# Fitting a minibinder to a YlbF family regulator

A tryptophan sits on one helix of our target, a YlbF family regulator from Latilactobacillus fuchuensis, with a phenylalanine and other greasy side chains nearby. The starting 71-residue minibinder lays a helix across this patch and pairs a strand with a neighbouring target strand.

Target: MIIDDNLLAIETQLAQLFQTIRQGTVYQCYQTTKQIVADDPALQQQIADFTRLRDRYAAIADYGEAAPGFMQVQTAVLKAKRALDLQPKIQAFKQAKTDLENLWGQISITIADSISTDIQVAAGNPFFEIDRRPHQR

Starting binder: MSARERRRLYRAGLFVLSILRRARRYLKEMGVDVADDDDDYVDVDDDDDDGERRATVYFPFTNPSNYNAFL

This is the structural model for those sequences.
């Protein structure tokens, strides 16, 4: 049946695509930089400390416009994040992640275009305009 | 755009989304930190300033909570 043949072809093409990606430098750089960060105990401790601060900030953010210590927690979170973002291993991982996201974005657009040029893909925050719920118009 | 055209675009968008969800599972199995299916959706919007008739597939790449964890 033609529909069943098309679904098989799509699955076969996806498997071949991801086999190619697995062997590519973009994906391999993502995995390498991720592992370099994972293998650095001091950096892992720094990430854990940031994560603890971020979680504390999130827990008080709903109640804490004037809560005691709010500004201190907010300042600590931002300072810890900046310190992480300056780490060369973190910068390398974030660049590799962005490169992989860009590759995936281009693949997604290509897939959508092959089905219909009237379809676009938006990979950003889907709730930028949260009150525009779909109506049939 | 007629209701019939809107339904056709919506179904095409859902088909695209289904393919992208299958592809995202490959990335997940390969150890890439990707978003789950919870935030995906298709919207068919009457065009406004763009002059185009579109379905938009909203398909976030990364989990928003993981984005803030250490990056």
């Amino acid at each position: 049946m033609i529909i069943d043949d098309n679904l098989l072809a799509i699955e076969t093409q996806l498997a071949q695509l991801f086999q190619t990606i697995r062997q590519g430098t973009v994906y391999q750089c993502y995995q390498t930089t991720k592992q370099i960060v994972a293998d650095d105990p001091a950096l892992q401790q720094q990430i854990a400390d940031f994560t603890r601060l971020r979680d504390r900030y999130a827990a008080i953010a709903d109640y804490g416009e004037a809560a005691p210590g709010f500004m201190q927690v907010q300042t600590a979170v931002l300072k810890a994040k900046r310190a992480l973002d300056l780490q060369p291993k973190i910068q390398a991982f974030k660049q590799a992640k962005t490169d992989l996201e860009n590759l995936w974005g281009q693949i997604s657009i290509t897939i959508a275009d092959s089905i219909s040029t009237d379809i676009q893909v938006a990979a950003g925050n889907p709730f930028f305009e949260i009150d525009r719920r779909p109506h049939q118009r | 755009m007629s209701a019939r055209e809107r339904r056709r675009l919506y179904r095409a968008g859902l088909f695209v989304l289904s393919i992208l969800r299958r592809a995202r599972r490959y990335l997940k199995e390969m150890g890439v930190d990707v978003a789950d299916d919870d935030d995906d959706y298709v919207d068919v919007d009457d065009d406004d300033d763009d002059g185009e008739r579109r379905a938009t597939v909203y398909f976030p790449f990364t989990n928003p909570s993981n984005y803030n964890a250490f990056l």

Every structure and binding effect here comes from a computer prediction, not a measurement. Each design mutates the running best, initially the starting binder, and is compared with it.

## Design 1: positions 30 and 71

Mutating binder methionine 30 to aspartate and leucine 71 to glutamate leaves predicted affinity about level. At the helix's end, Asp30 gains a salt bridge to target Arg22 but gives up Met30's packing on target Tyr27, perhaps an even trade. The tail residue moves from target Lys94 to Phe127. Neither mutation is kept.

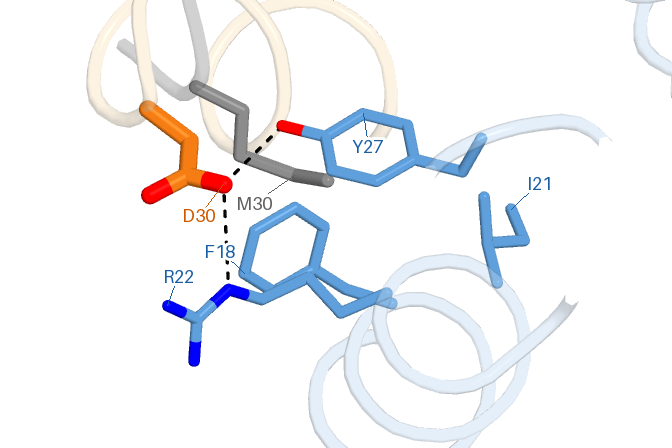
Methionine 30 to aspartate near target Phe18, Ile21, Arg22 and Tyr27, with the old side chain gray, the new orange and the target blue. Each close-up shows one of several predicted models, with close polar atoms joined by dashes; some don't hold up in repeat predictions, and the text doesn't count them.

## Design 2: positions 23 and 58

Alanine 23 to glycine, with tyrosine 58 to histidine, is predicted to improve binding. Both shed contacts: helix residue 23 now only grazes target Phe18 and Trp104, and strand residue 58 leaves target Pro126 and just brushes Ala122. Glycine may let the helix settle more comfortably, but the contacts don't explain the gain. This becomes the running best.

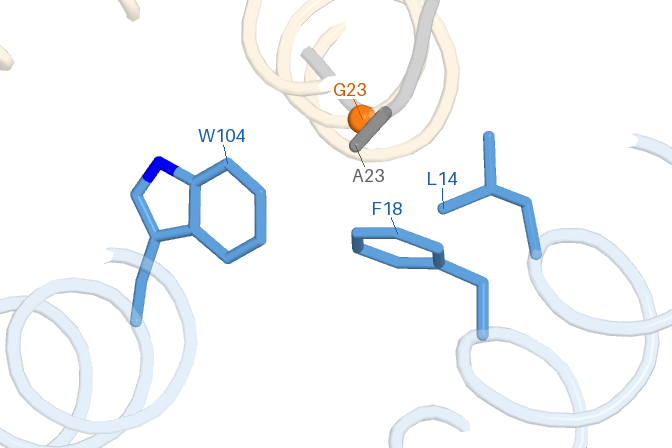
Alanine 23 to glycine beside target Leu14, Phe18 and Trp104.

## Design 3: positions 26 and 53

With tyrosine 26 to arginine and arginine 53 to proline, the ranking hardly moves, and the running best stays. Arginine's long stem covers target Leu14, Ala15 and Phe18 as the ring did, while a salt bridge replaces the hydrogen bond to target Glu11. Loop residue 53 skims target Asp118 either way.

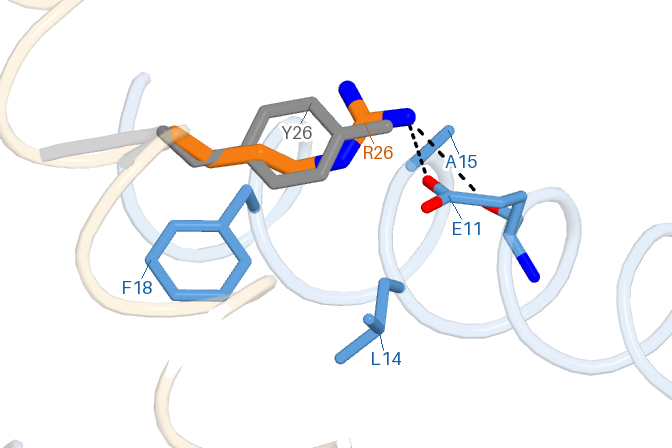
Tyrosine 26 to arginine with target Glu11, Leu14, Ala15 and Phe18.

## Design 4: positions 33 and 54

Aspartate 33 to glutamine plus arginine 54 to aspartate is expected to hurt badly, and is discarded. The model cannot place this binder reliably. Glutamine removes the charge that paired with target Lys34, and Asp54 puts a negative charge on the strand near target Asp118. Either could be responsible.

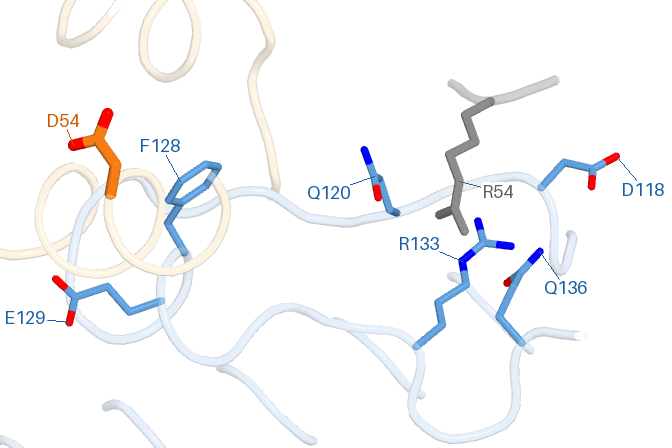
Arginine 54 to aspartate, laid onto the earlier pose near target Asp118, Gln120 and Arg133.

## Design 5: positions 55 and 67

Alanine 55 to leucine and tyrosine 67 to leucine make little predicted difference and are not kept. Leu55 preserves the strand's backbone hydrogen bonds to target Asp118 and Gln120. It also reaches target Ile119, but binder Val16 loses that same contact, which may cancel any benefit. Loop residue 67 stays peripheral.

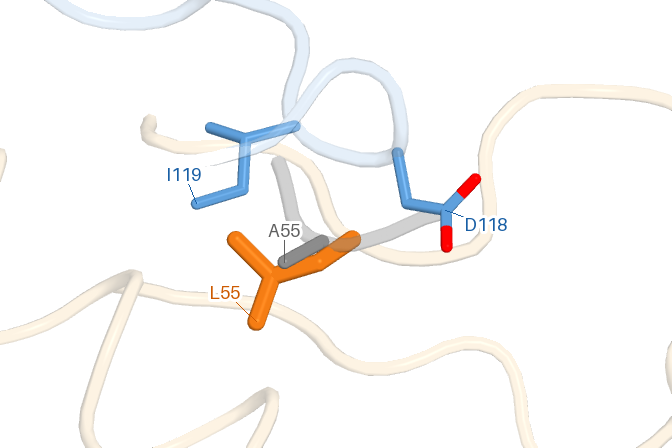
Alanine 55 to leucine beside target Asp118 and Ile119.

## Design 6: positions 52 and 60

Predicted affinity decreases sharply with glutamate 52 to leucine and proline 60 to leucine, so both are dropped. No dependable binding arrangement emerges. These loop residues flank the pairing strand, but Glu52 had no lasting target contact and Pro60 only grazed target Ala122 and Ala123, leaving the loss unexplained.

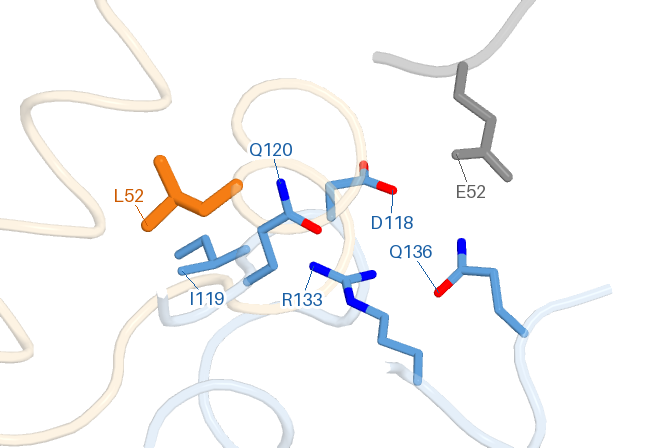
Glutamate 52 to leucine, overlaid on the earlier pose near target Asp118, Ile119 and Gln120.

## Design 7: positions 53 and 55

Arginine 53 to aspartate with alanine 55 to isoleucine ranks about the same, leaving the running best in place. Asp53 makes no lasting contact. Ile55 packs against target Ile119, but its backbone bond to target Asp118 disappears, as do binder Thr56's contacts with target Gln120. Extra bulk here again seems to trade one contact for another.

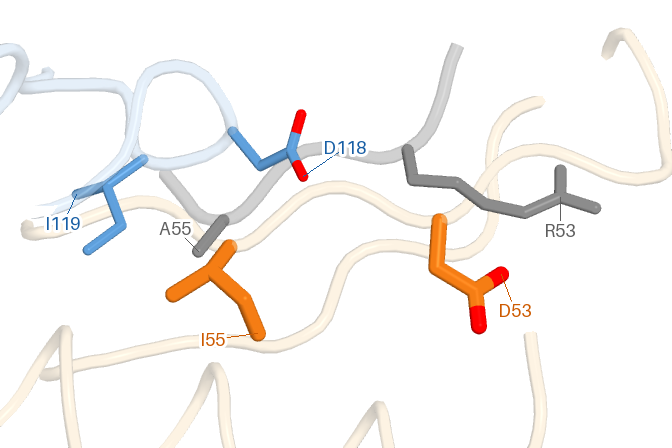
Alanine 55 to isoleucine and arginine 53 to aspartate by target Asp118 and Ile119.

## Design 8: positions 30 and 33

Methionine 30 to tyrosine and aspartate 33 to valine are predicted to impair binding severely, and are set aside. The binder's placement becomes uncertain. A rigid ring may not fit where flexible methionine lay against target Phe18, Arg22 and Tyr27. Valine also cannot form Asp33's salt bridge to target Lys34, echoing design 4.

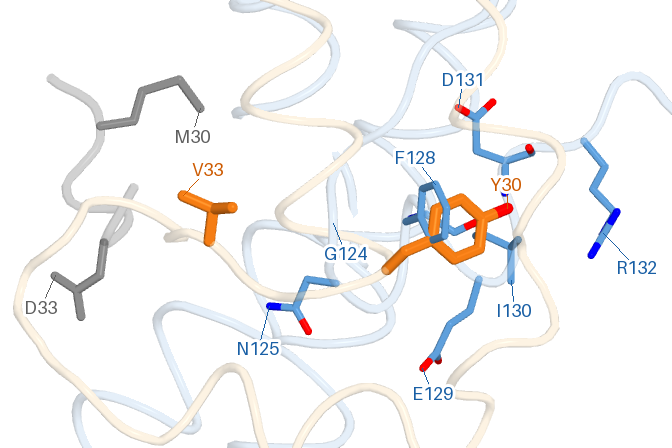
Methionine 30 to tyrosine and aspartate 33 to valine, superimposed on the earlier pose, with target Asn125, Phe128 and Arg132 among the residues drawn.

## Design 9: positions 27 and 60

Leucine 27 to phenylalanine, alongside proline 60 to glutamine, is expected to help. On the helix, Leu27 touched target Phe18 and Trp104; the larger ring also reaches Ile21 and Leu100, though binder Leu20 loses some packing. Gln60 merely brushes target Gly124, so a better-filled hydrophobic pocket is the likelier explanation. Both mutations enter the running best.

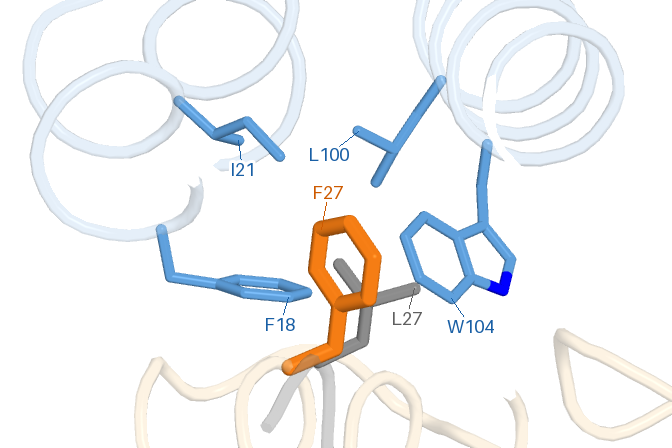
Leucine 27 to phenylalanine among target Phe18, Ile21, Leu100 and Trp104.

## Design 10: positions 26 and 65

Tyrosine 26 to arginine, now with serine 65 to lysine, leaves the ranking essentially unchanged and is not adopted. Arg26 again pairs with target Glu11 while preserving the tyrosine's packing, suggesting that either side chain serves. Loop residue 65 has no persistent target contact before or after.

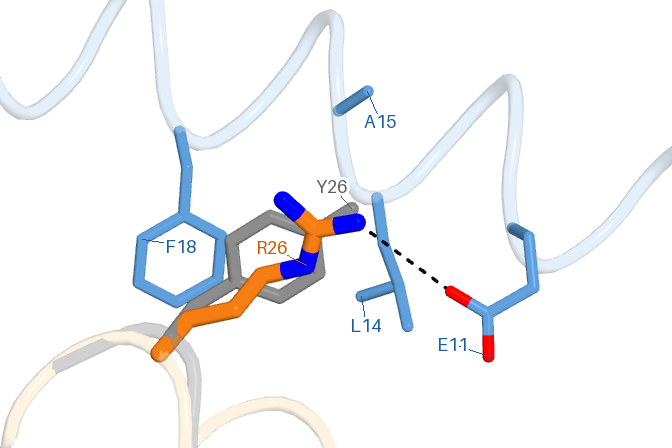
Tyrosine 26 to arginine against target Glu11, Leu14, Ala15 and Phe18.

## Design 11: positions 27 and 60

Phenylalanine 27 to leucine with glutamine 60 to asparagine ranks worse, so the running best holds. Leucine keeps target Phe18 and Trp104 but falls short of Ile21 and Leu100. Asn60 grazes target Gly124 just as glutamine did, which points toward the emptier pocket as the cause.

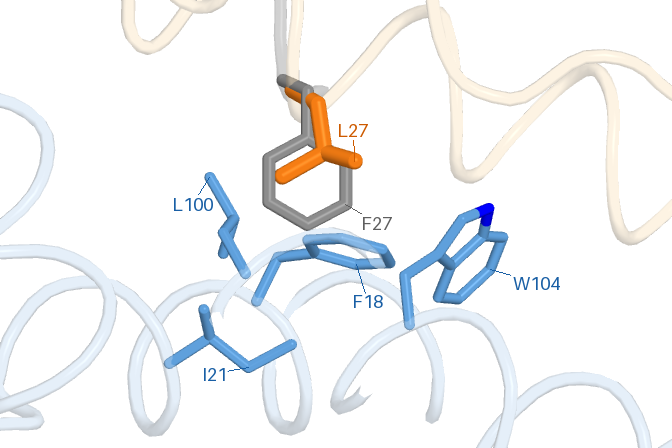
Phenylalanine 27 to leucine near target Phe18, Ile21, Leu100 and Trp104.

## Design 12: positions 23 and 59

Glycine 23 to phenylalanine and phenylalanine 59 to tyrosine lower predicted affinity greatly, and neither survives. Phe23 touches a broad patch including target Leu14, Phe18, Ile21 and Trp104, but binder Phe27 loses target Leu100, suggesting crowding. Tyr59 hydrogen-bonds to target Trp104, while its backbone bond shifts from target Ala122 to Gly124. The added contacts may come at the price of a distorted fit.

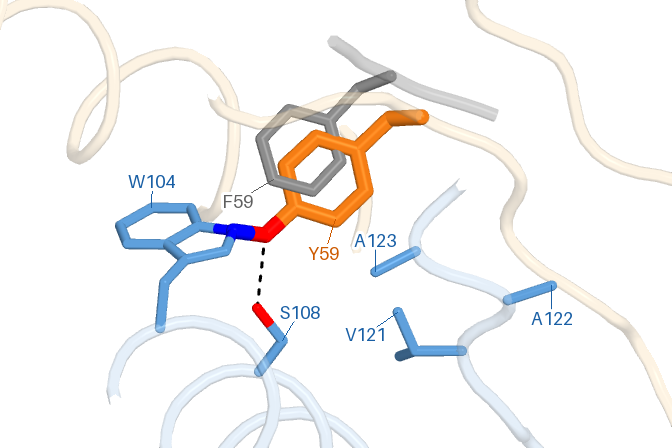
Phenylalanine 59 to tyrosine by target Trp104, Ser108, Val121 and Ala122.

## Design 13: positions 22 and 54

Binder arginine 22 to glutamate, combined with arginine 54 to tyrosine, ranks far worse and is dropped. There is no trustworthy model of the complex. The helix arginine lay against target Leu14, and a glutamate might be repelled by nearby target Glu11. The strand also loses its positive charge near target Asp118, as in design 4.

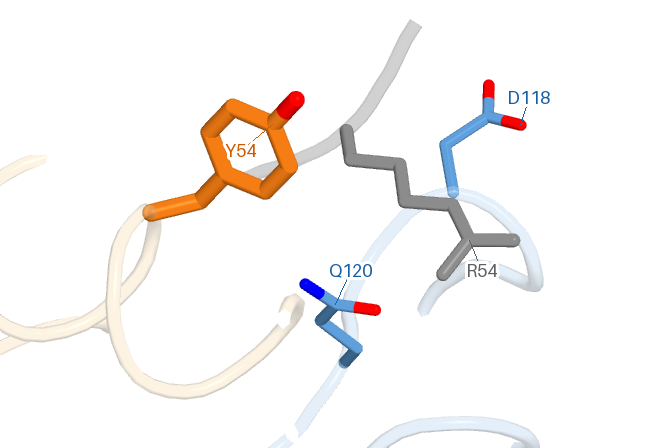
Arginine 54 to tyrosine, placed on the earlier pose beside target Asp118 and Gln120.

## Design 14: positions 9 and 27

Leucine 9 to isoleucine and phenylalanine 27 to tyrosine are expected to hurt considerably, and are not carried forward. Ile9, early in the helix, loosens its contact with target Asp118, and binder Asp33 loses its backbone bond to target Tyr30. The new tyrosine touches the same pocket residues as phenylalanine. Burying its hydroxyl could be costly, though contacts alone don't account for so large a drop.

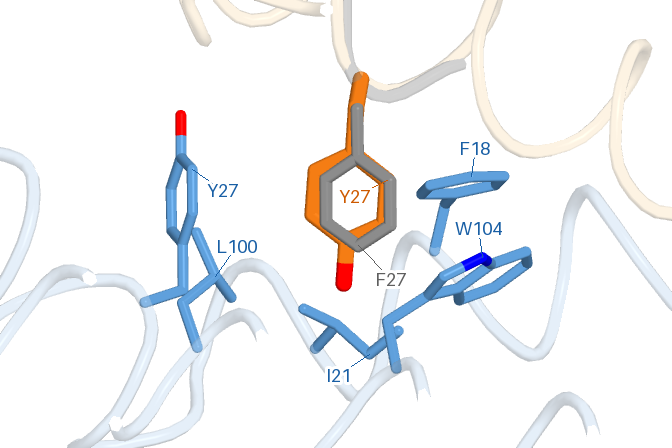
Phenylalanine 27 to tyrosine amid target Phe18, Ile21, Tyr27, Leu100 and Trp104.

## Design 15: positions 27 and 68

Phenylalanine 27 to isoleucine plus asparagine 68 to histidine is predicted to impair binding heavily, leaving the running best untouched. The model finds no convincing placement. Loop residue Asn68 had no stable target contact, so suspicion falls on isoleucine, which is shorter than phenylalanine and branches close to the helix backbone.

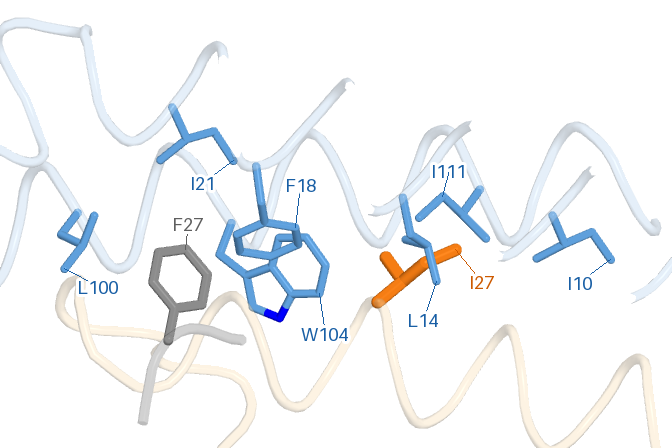
Phenylalanine 27 to isoleucine, overlaid on the earlier pose near target Phe18, Ile21, Leu100 and Trp104.

## Design 16: positions 27 and 67

With phenylalanine 27 to leucine and tyrosine 67 to alanine, predicted affinity decreases, and both are discarded. Leucine again misses target Ile21 and Leu100, while Ala67 gives up packing on target Phe50. Alongside design 11, this supports a preference for phenylalanine, although position 27 never changes alone.

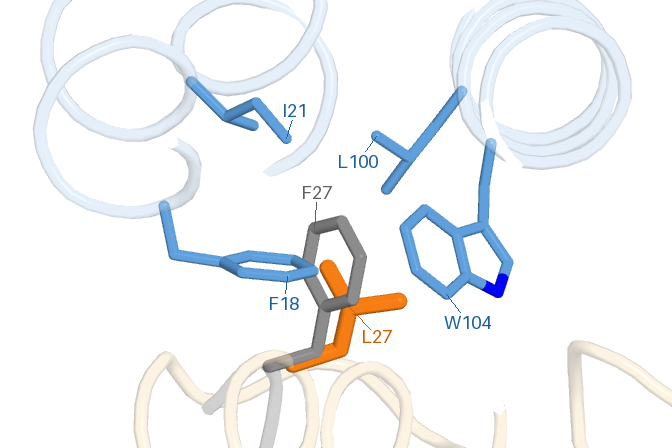
Phenylalanine 27 to leucine facing target Phe18, Ile21, Leu100 and Trp104.

## What this target wants

The overall best is design 9, which ranks far better than the start and has a confidently predicted interface. It carries alanine 23 to glycine, leucine 27 to phenylalanine, tyrosine 58 to histidine and proline 60 to glutamine.

Final binder: MSARERRRLYRAGLFVLSILRRGRRYFKEMGVDVADDDDDYVDVDDDDDDGERRATVHFQFTNPSNYNAFL

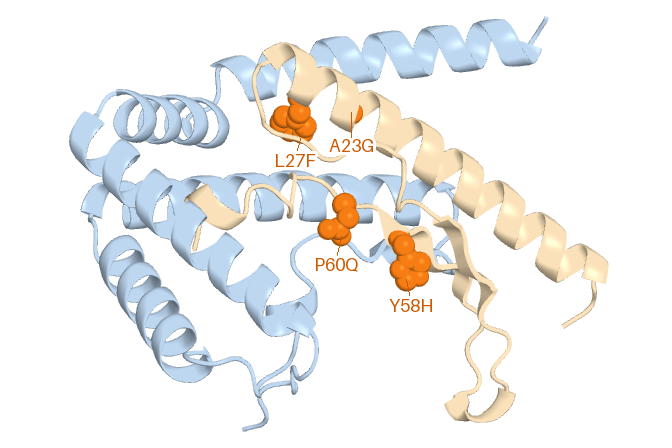
The final complex, with the target pale blue, the binder pale orange and side chains that differ from the start as orange spheres.

The predictions favor a hydrophobic helix face with phenylalanine at binder position 27, filling the pocket of target Phe18, Ile21, Leu100 and Trp104, and a tiny residue one turn away at 23. Binder Phe15, Val16, Ile19 and Leu20 extend that face, and Phe61 packs on target Trp104 from a loop. Position 26 accepts tyrosine or arginine, each offering packing and a polar tip for target Glu11. Position 30 tolerates methionine or aspartate.

Binder residues 55, 57 and 59 pair with the target's strand edge through their backbones, and enlarging Ala55 brings no predicted gain.

Since mutations came in pairs, the warnings are tentative. The predictions disfavor leucine, isoleucine or tyrosine at 27, bulky rings at 23 or 30, tyrosine at 59, and replacing binder Arg22, Asp33 or Arg54.